# Editing an antibody Fv against the Spiroplasma protease Prp

The starting design is an antibody Fv modelled against the ribosomal-processing cysteine protease Prp from an unclassified Spiroplasma. All structures and binding effects described here are computed predictions, not measurements. Residues are numbered sequentially along each chain.

Target: MVKAKIFKKENKINSFVISGHANLKDHGEDLVCAAITGIVSGSLNALDIKFNKNIEINVDANRIEIKVIIEDNLLNHLLEFMIIQLETIEVQYPKNFKIERMI

Starting design: VH: QVQLVQSGAEVKKPGSSVKVSCKASGGGGNFSEGFYSWVRQAPGQGLEWMGGIIINLDRTNYAQKFQGRVTITADESTSTAYMELSSLRSEDTAVYYCARSAFFGSKIVWGQGTTVTVSS VL: DIQMTQSPSSVSTSVGDRVTITCRASQDIDVSLAWYQQKPGKAPKLLIYDADNLASGVPSRFSGSGSGTDFTLTISTLQPEDFATYYCQQYFRSPRTFGGGTKVDIK

Predicted structure:
Amino acid sequence: MVKAKIFKKENKINSFVISGHANLKDHGEDLVCAAITGIVSGSLNALDIKFNKNIEINVDANRIEIKVIIEDNLLNHLLEFMIIQLETIEVQYPKNFKIERMI
Amino acid sequence: QVQLVQSGAEVKKPGSSVKVSCKASGGGGNFSEGFYSWVRQAPGQGLEWMGGIIINLDRTNYAQKFQGRVTITADESTSTAYMELSSLRSEDTAVYYCARSAFFGSKIVWGQGTTVTVSS
Amino acid sequence: DIQMTQSPSSVSTSVGDRVTITCRASQDIDVSLAWYQQKPGKAPKLLIYDADNLASGVPSRFSGSGSGTDFTLTISTLQPEDFATYYCQQYFRSPRTFGGGTKVDIK
Repeated sequence: MVKAKIFKKENKINSFVISGHANLKDHGEDLVCAAITGIVSGSLNALDIKFNKNIEINVDANRIEIKVIIEDNLLNHLLEFMIIQLETIEVQYPKNFKIERMI
Repeated sequence: QVQLVQSGAEVKKPGSSVKVSCKASGGGGNFSEGFYSWVRQAPGQGLEWMGGIIINLDRTNYAQKFQGRVTITADESTSTAYMELSSLRSEDTAVYYCARSAFFGSKIVWGQGTTVTVSS
Repeated sequence: DIQMTQSPSSVSTSVGDRVTITCRASQDIDVSLAWYQQKPGKAPKLLIYDADNLASGVPSRFSGSGSGTDFTLTISTLQPEDFATYYCQQYFRSPRTFGGGTKVDIK
């Protein structure tokens, strides 16, 4: 299962972690992984271009972590936008992907 | 279904550099959607992770031991990943493996390994 | 980098025995740990991912457990093809790191 964990501080996203492995035996797992990867990697590219001073990113194929170092309202909206897109995947594939809010 | 074919064995002198290639073929996947990593193993020793490349993010990660000596690159037009190790020492004598996985994938594909021998 | 300490470094054992291998991380890695099997002259083979999930095609006699810093690979009834070297690997934080390995040899 792939899990996304959202950590908030004072009602703003402080960090985002997505990790795990899809079960390749399940039908449609490659599509779920591709959708998640497209959303997350596209968002990371935008954040690197626009907000690289505000964030720390650690990327591995099975774990991606984004930490907010310097807050910015537009940055927080972009992180919320990414999460809303991921929620669309969670609704359609709840056995394969979960979003957990850690506060 | 994806296959990784590495370049052939090499014999190098100390102080030189080596560049090992890893060509991906087969499978329906996009080369740039993969995570390509390099692992080495000296004779009789354990596995050492050297670094990896995330092609669609243009990001490389290197183990601290190899930072400054290793360069990992990729060529999308030939579906080939590369690892270059500079300032070779006898301790760099090893089998060098490439490996590929999809993001959040539970499958990993390994190349056949490339033997690099560093000797005078 | 996260250091992985693997023990024992070797074990001599017999077919049919239960084998237990441990791996300790230098920091909390949640469940972001894999176990690999390697035979001489071969590339590593993935056995376990996310600490306790069996990889495709791997026999059920292999199992993994643990979270945080302490992890265990267990072979419940050792078979002749299980004589190999076993490695743990963390992927909690890039760069990935391997344990030192455990050689499982015939007694």

The Fv sits across two target loops, G20 to N23 and A61 to N62, and the strands flanking the latter. In CDR-H3, heavy-chain F104 lies among target V2, I18, S19, I36 and N62 and forms backbone hydrogen bonds with both loops. CDR-H2 reaches target V59 and the helical residues S41 and L44. Light-chain Y49 and D50 meet target H21, while CDR-L3 runs along the target segment from N58 to E65.

Each trial edits the working design, the best one so far, and is compared with it.

## Trial 1: light-chain F92->R

Light-chain F92->R, in CDR-L3, is predicted to diminish binding. The phenylalanine rests against target R63 and hydrogen bonds to it through the backbone. Arginine keeps both contacts but puts two positive charges close together, and neighbouring light-chain links to target E65 and N58 disappear. An uncharged ring probably makes a better partner for the target's arginine. The starting design remains the working design.

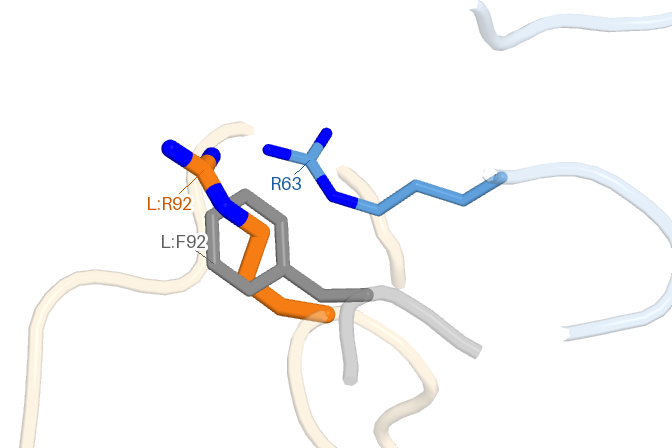
Light-chain F92->R beside target R63, with the old side chain in gray, the new one in orange and the target in blue. Throughout, dashed lines are the polar contacts of just the one model drawn; the text goes by what most predictions agree on, which may be fewer bonds.

## Trial 2: heavy-chain S106->N and light-chain S56->R

Pairing heavy-chain S106->N in CDR-H3 with light-chain S56->R in CDR-L2 is expected to leave binding about the same. Like the serine it replaces, the asparagine touches target H21 and hydrogen bonds to the backbone of target A22, and it also reaches target L24. The light-chain edit only trades a glancing contact with target K25 for one with L24. Neither edit is kept.

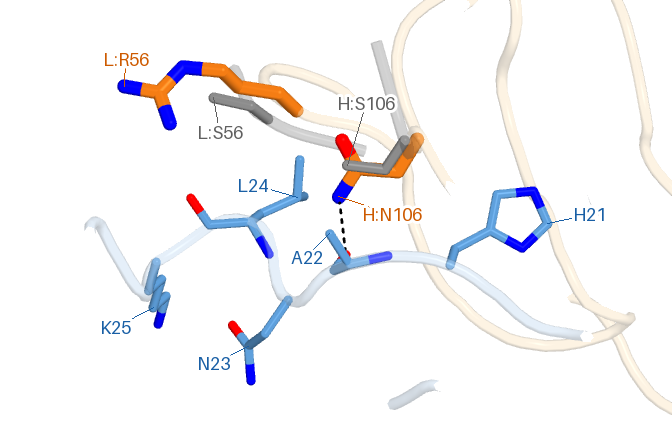
Heavy-chain S106->N and light-chain S56->R, with target H21, A22, N23, L24 and K25.

## Trial 3: light-chain R96->W

The CDR-L3 edit light-chain R96->W is expected to hurt. Arginine forms a salt bridge with target D60 and a hydrogen bond with target N62. Tryptophan gives up both and leans on target A61. Heavy-chain N61 and light-chain S94 gain hydrogen bonds to target D60, but these neutral partners apparently cannot replace the arginine. The edit is dropped.

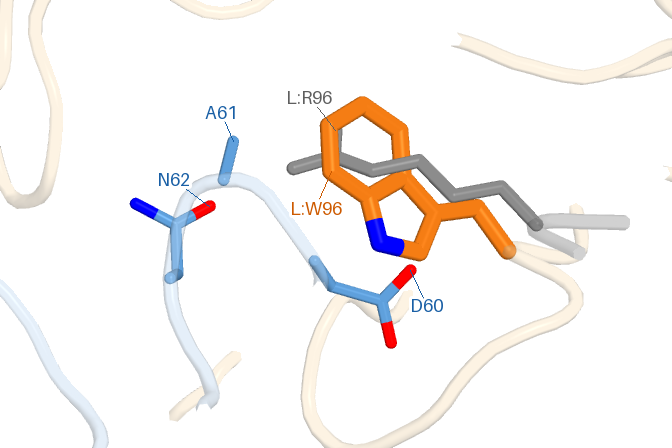
Light-chain R96->W near target D60, A61 and N62.

## Trial 4: light-chain F92->H and R93->K

Together, light-chain F92->H and R93->K are predicted to diminish binding. Histidine retains the backbone hydrogen bond to target R63 but loses the packing against it. The original light-chain R93 lies against target N58 and pairs with target E65, whereas lysine finds no lasting contact despite carrying the same charge. Either loss could matter, and the trial cannot separate them. The working design is unchanged.

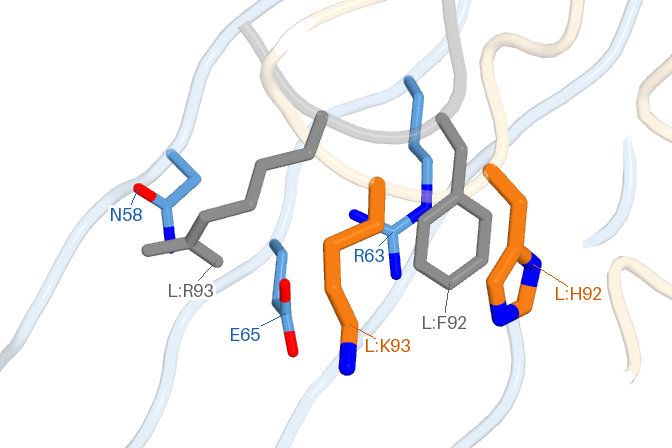
Light-chain F92->H and R93->K, with target N58, R63 and E65.

## Trial 5: heavy-chain A102->I

Heavy-chain A102->I, in CDR-H3, is predicted to boost binding. Alanine and isoleucine both merely graze target A61, so the residue's own contacts do not explain the gain. Its neighbour, heavy-chain F103, now reaches target V59, suggesting that the bulkier, branched side chain may change how the loop settles. The edit enters the working design.

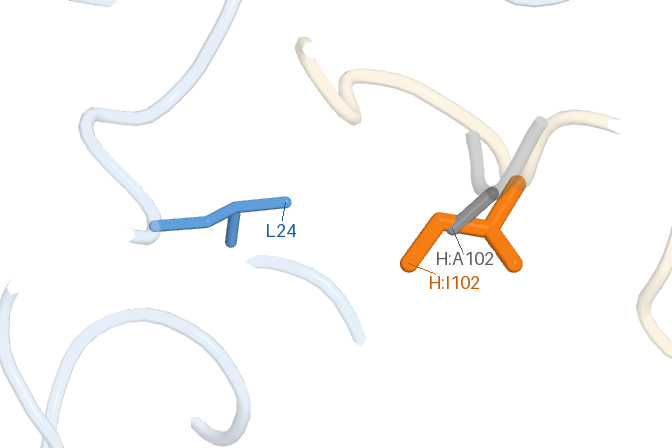
Heavy-chain A102->I, shown with target L24.

## Trial 6: heavy-chain F103->E and S106->R

Combining heavy-chain F103->E and S106->R is expected to hurt severely. Beforehand, the phenylalanine covers target T37, V59, D60, A61 and I64, and the serine touches target H21. Afterwards, the Fv cannot be placed reliably on the target, so no new contacts can be read. Glutamate would plausibly be ill suited to a largely nonpolar patch that includes an aspartate, but the bulky arginine could also be responsible. Both edits are discarded.

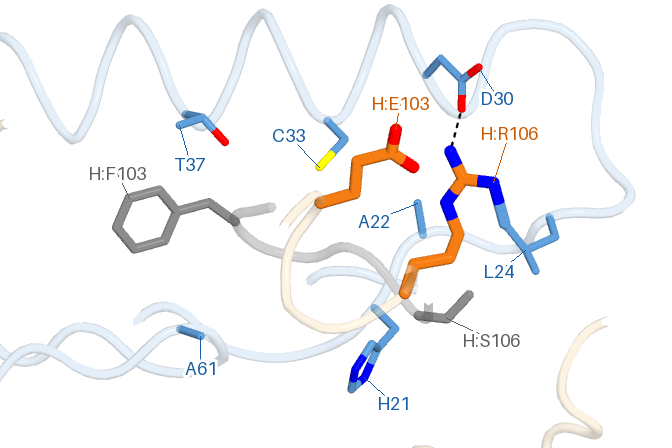
Heavy-chain F103->E and S106->R, with target residues including H21, D30, T37 and A61.

## Trial 7: light-chain F92->R

Light-chain F92->R, now made with heavy-chain I102 in place, is again predicted to diminish binding. This time it loses both the packing and the backbone hydrogen bond to target R63, while still bringing like charges together. New contacts elsewhere, with target D30 and K25, do not appear to compensate. Phenylalanine stays.

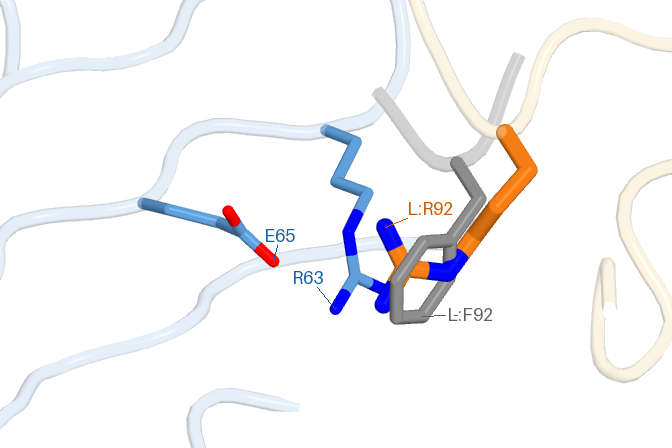
Light-chain F92->R near target R63 and E65.

## Trial 8: light-chain R96->W

Repeated on the current working design, light-chain R96->W is still expected to hurt. Here tryptophan hydrogen bonds to target D60 as well as touching target A61, but the salt bridge and the hydrogen bond to target N62 are again missing. Additional neutral bonds to the aspartate seem a poor exchange for those interactions. Arginine is retained.

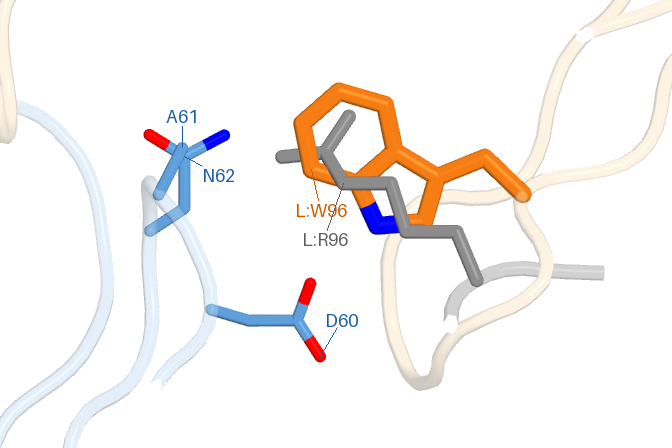
Light-chain R96->W, with target D60, A61 and N62.

## Trial 9: heavy-chain I54->V

Predicted binding is essentially unchanged by heavy-chain I54->V, in CDR-H2. Both branched, nonpolar side chains rest on target V59, so isoleucine's extra carbon appears to add little in this pose. The working design keeps isoleucine.

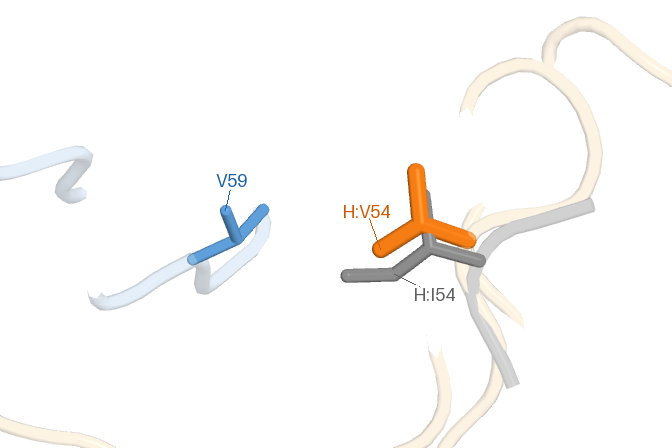
Heavy-chain I54->V beside target V59.

## Trial 10: light-chain R96->K

Light-chain R96->K is predicted to diminish binding sharply. Lysine preserves the packing and salt bridge with target D60 but loses the hydrogen bond to target N62. Backbone hydrogen bonds from the Fv to target N45 and N58 also go. Positive charge alone thus seems insufficient: arginine's broad guanidinium group can engage the aspartate and asparagine together, which neither replacement does. The contacts do not explain why lysine fares worse than tryptophan. The edit is dropped.

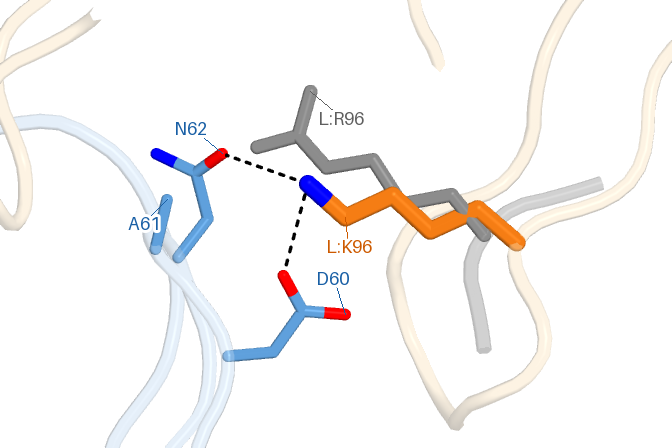
Light-chain R96->K with target D60, A61 and N62, the old binder superimposed on the new pose.

## Trial 11: light-chain F92->E

Light-chain F92->E is expected to hurt. Although glutamate might in principle pair with target R63, it makes no stable target contact, and the phenylalanine's packing and backbone hydrogen bond both vanish. Since either charge is unfavorable here, the likely preference is for a nonpolar surface against the target's arginine. The working design stands.

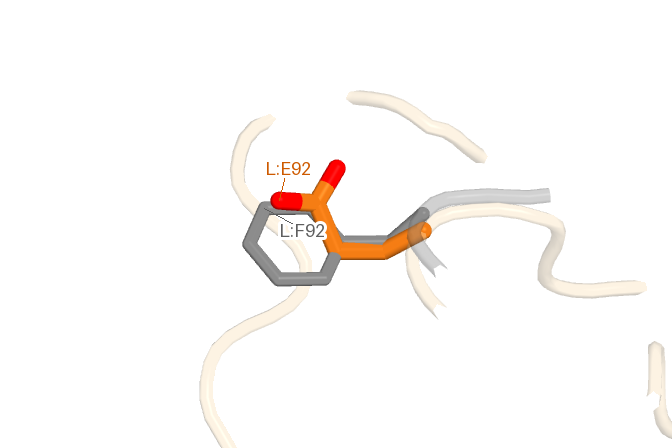
Light-chain F92->E, with the old binder superimposed on the new pose and no target residue near enough to draw.

## Trial 12: light-chain Y91->M

With light-chain Y91->M, in CDR-L3, binding is predicted to diminish. Tyrosine lies against target H21 and N62, spanning the two loops. Methionine makes only a backbone hydrogen bond to target N62, and heavy-chain G105 and S106 lose their contacts with those same two target residues. A flexible chain probably fills this junction less well than a flat ring. The edit is not kept.

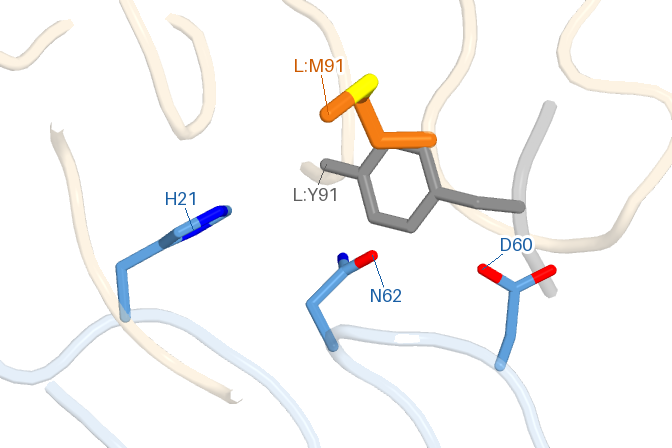
Light-chain Y91->M among target H21, D60 and N62.

## Trial 13: heavy-chain F103->P and K107->D

The CDR-H3 pair heavy-chain F103->P and K107->D is expected to help. Of the broad patch covered by phenylalanine, proline retains only target T37. Aspartate settles against target L24, where lysine has no persistent contact in the working design. CDR-H2 also changes partners, with heavy-chain I54 moving from target V59 to D60 and A61, and heavy-chain R59 taking up target V59.

Proline may restrain the loop in a favorable shape, or the charge reversal may suit its surroundings, but neither edit is tested alone. Both are carried forward alongside heavy-chain I102.

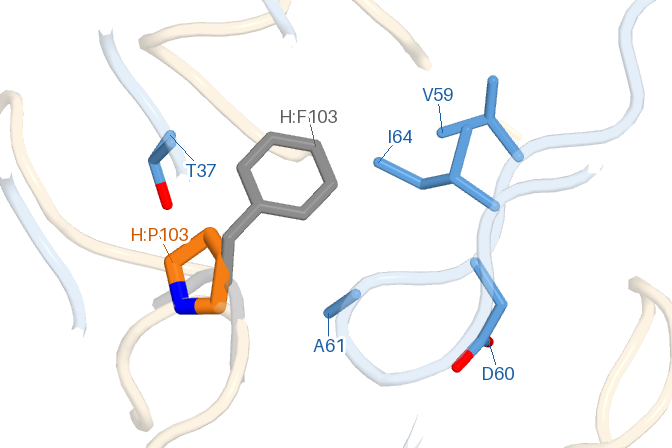
Heavy-chain F103->P, with target T37, V59, D60, A61 and I64.

## Trial 14: light-chain Y91->L

Light-chain Y91->L is predicted to diminish binding. Leucine only brushes target H21 and N62, against which tyrosine packs, and neighbouring light-chain F92 loses its backbone hydrogen bond to target R63. Taken with the methionine result, this suggests that hydrophobicity cannot substitute for tyrosine's size and shape. Tyrosine stays.

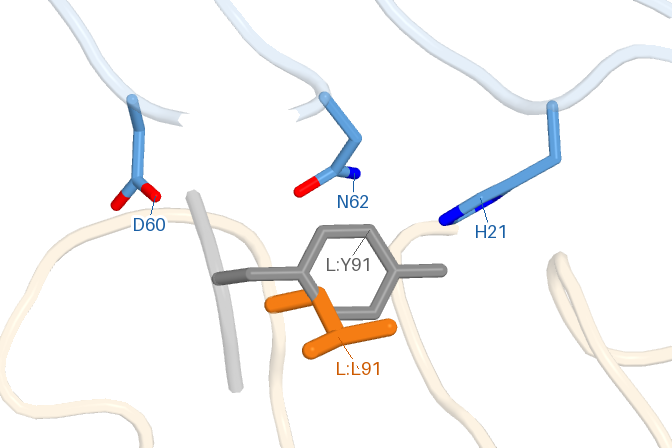
Light-chain Y91->L near target H21, D60 and N62.

## Trial 15: heavy-chain R59->T

A boost in binding is predicted for heavy-chain R59->T, in CDR-H2. Threonine gives up arginine's salt bridge with target D48 while staying against target V59. Nearby, heavy-chain N56 gains a backbone hydrogen bond to target S41, and heavy-chain L57 reaches target T37. The shorter side chain may let the loop fit the target helix more closely, outweighing the lost charge pair. The edit joins the working design.

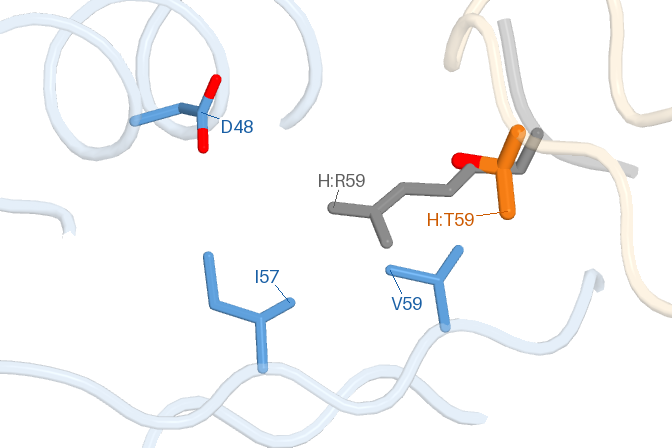
Heavy-chain R59->T, with target D48, I57 and V59.

## Trial 16: light-chain S94->F

In CDR-L3, light-chain S94->F is expected to hurt. Serine's backbone hydrogen bond to target N58 gives way to ring contacts with target V59 and D60, and heavy-chain N56 loses its bond to target S41. The added bulk may push these hydrogen-bonding partners out of alignment. The edit is discarded.

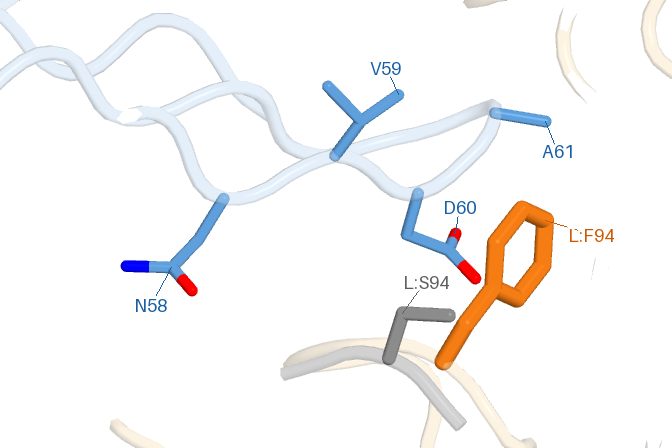
Light-chain S94->F beside target N58, V59, D60 and A61.

## The final design

The best design overall is the one from trial 15, carrying heavy-chain R59->T, A102->I, F103->P and K107->D with an unaltered light chain. Together, these edits are predicted to boost binding greatly over the start, and the interface is modelled with confidence.

Final design: VH: QVQLVQSGAEVKKPGSSVKVSCKASGGGGNFSEGFYSWVRQAPGQGLEWMGGIIINLDTTNYAQKFQGRVTITADESTSTAYMELSSLRSEDTAVYYCARSIPFGSDIVWGQGTTVTVSS VL: DIQMTQSPSSVSTSVGDRVTITCRASQDIDVSLAWYQQKPGKAPKLLIYDADNLASGVPSRFSGSGSGTDFTLTISTLQPEDFATYYCQQYFRSPRTFGGGTKVDIK

Heavy-chain I102 now rests on target D30 and C33, and heavy-chain S106 hydrogen bonds to target E29. Heavy-chain D107 also lies near that glutamate, a possible source of repulsion.

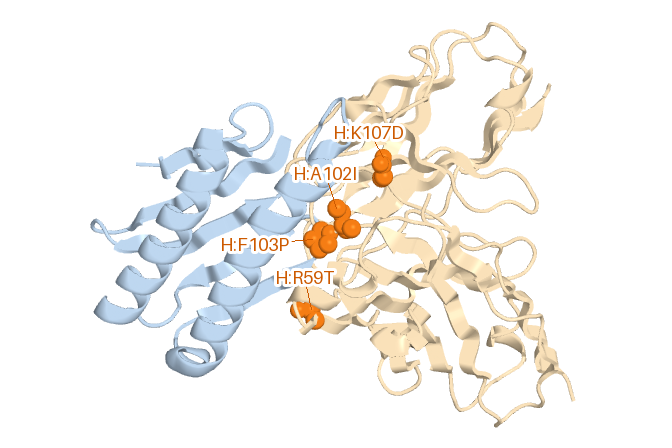
The whole final complex, with the target in pale blue, the binder in pale orange and side chains that differ from the start as orange spheres.

## What this target wants from a binder

The predictions favor keeping the CDR-L3 side chains that face the target's loops and adjoining strands. Light-chain position 96 prefers arginine, which engages target D60 and N62 together. Light-chain position 91 prefers tyrosine against target H21 and N62, and position 92 prefers phenylalanine against target R63. A small serine at light-chain position 94 preserves the backbone bond to target N58.

In the heavy chain, F104 occupies a largely hydrophobic site in both the starting and final models, although no trial tests it. Beside it, the predictions favor isoleucine at position 102 and the combination of proline at 103 with aspartate at 107. In CDR-H2, they favor compact threonine over arginine at heavy-chain position 59, while isoleucine and valine do about equally well at 54 in the one setting tested.

The predictions argue against either charge at light-chain position 92, aliphatic replacements at 91, a bulky ring at 94, and tryptophan or especially lysine at 96. They also strongly disfavor heavy-chain E103 combined with R106. Overall, they appear to favor side chains that fit the target's shape and preserve its hydrogen bonds to the binder over those that merely offer a complementary charge or more bulk.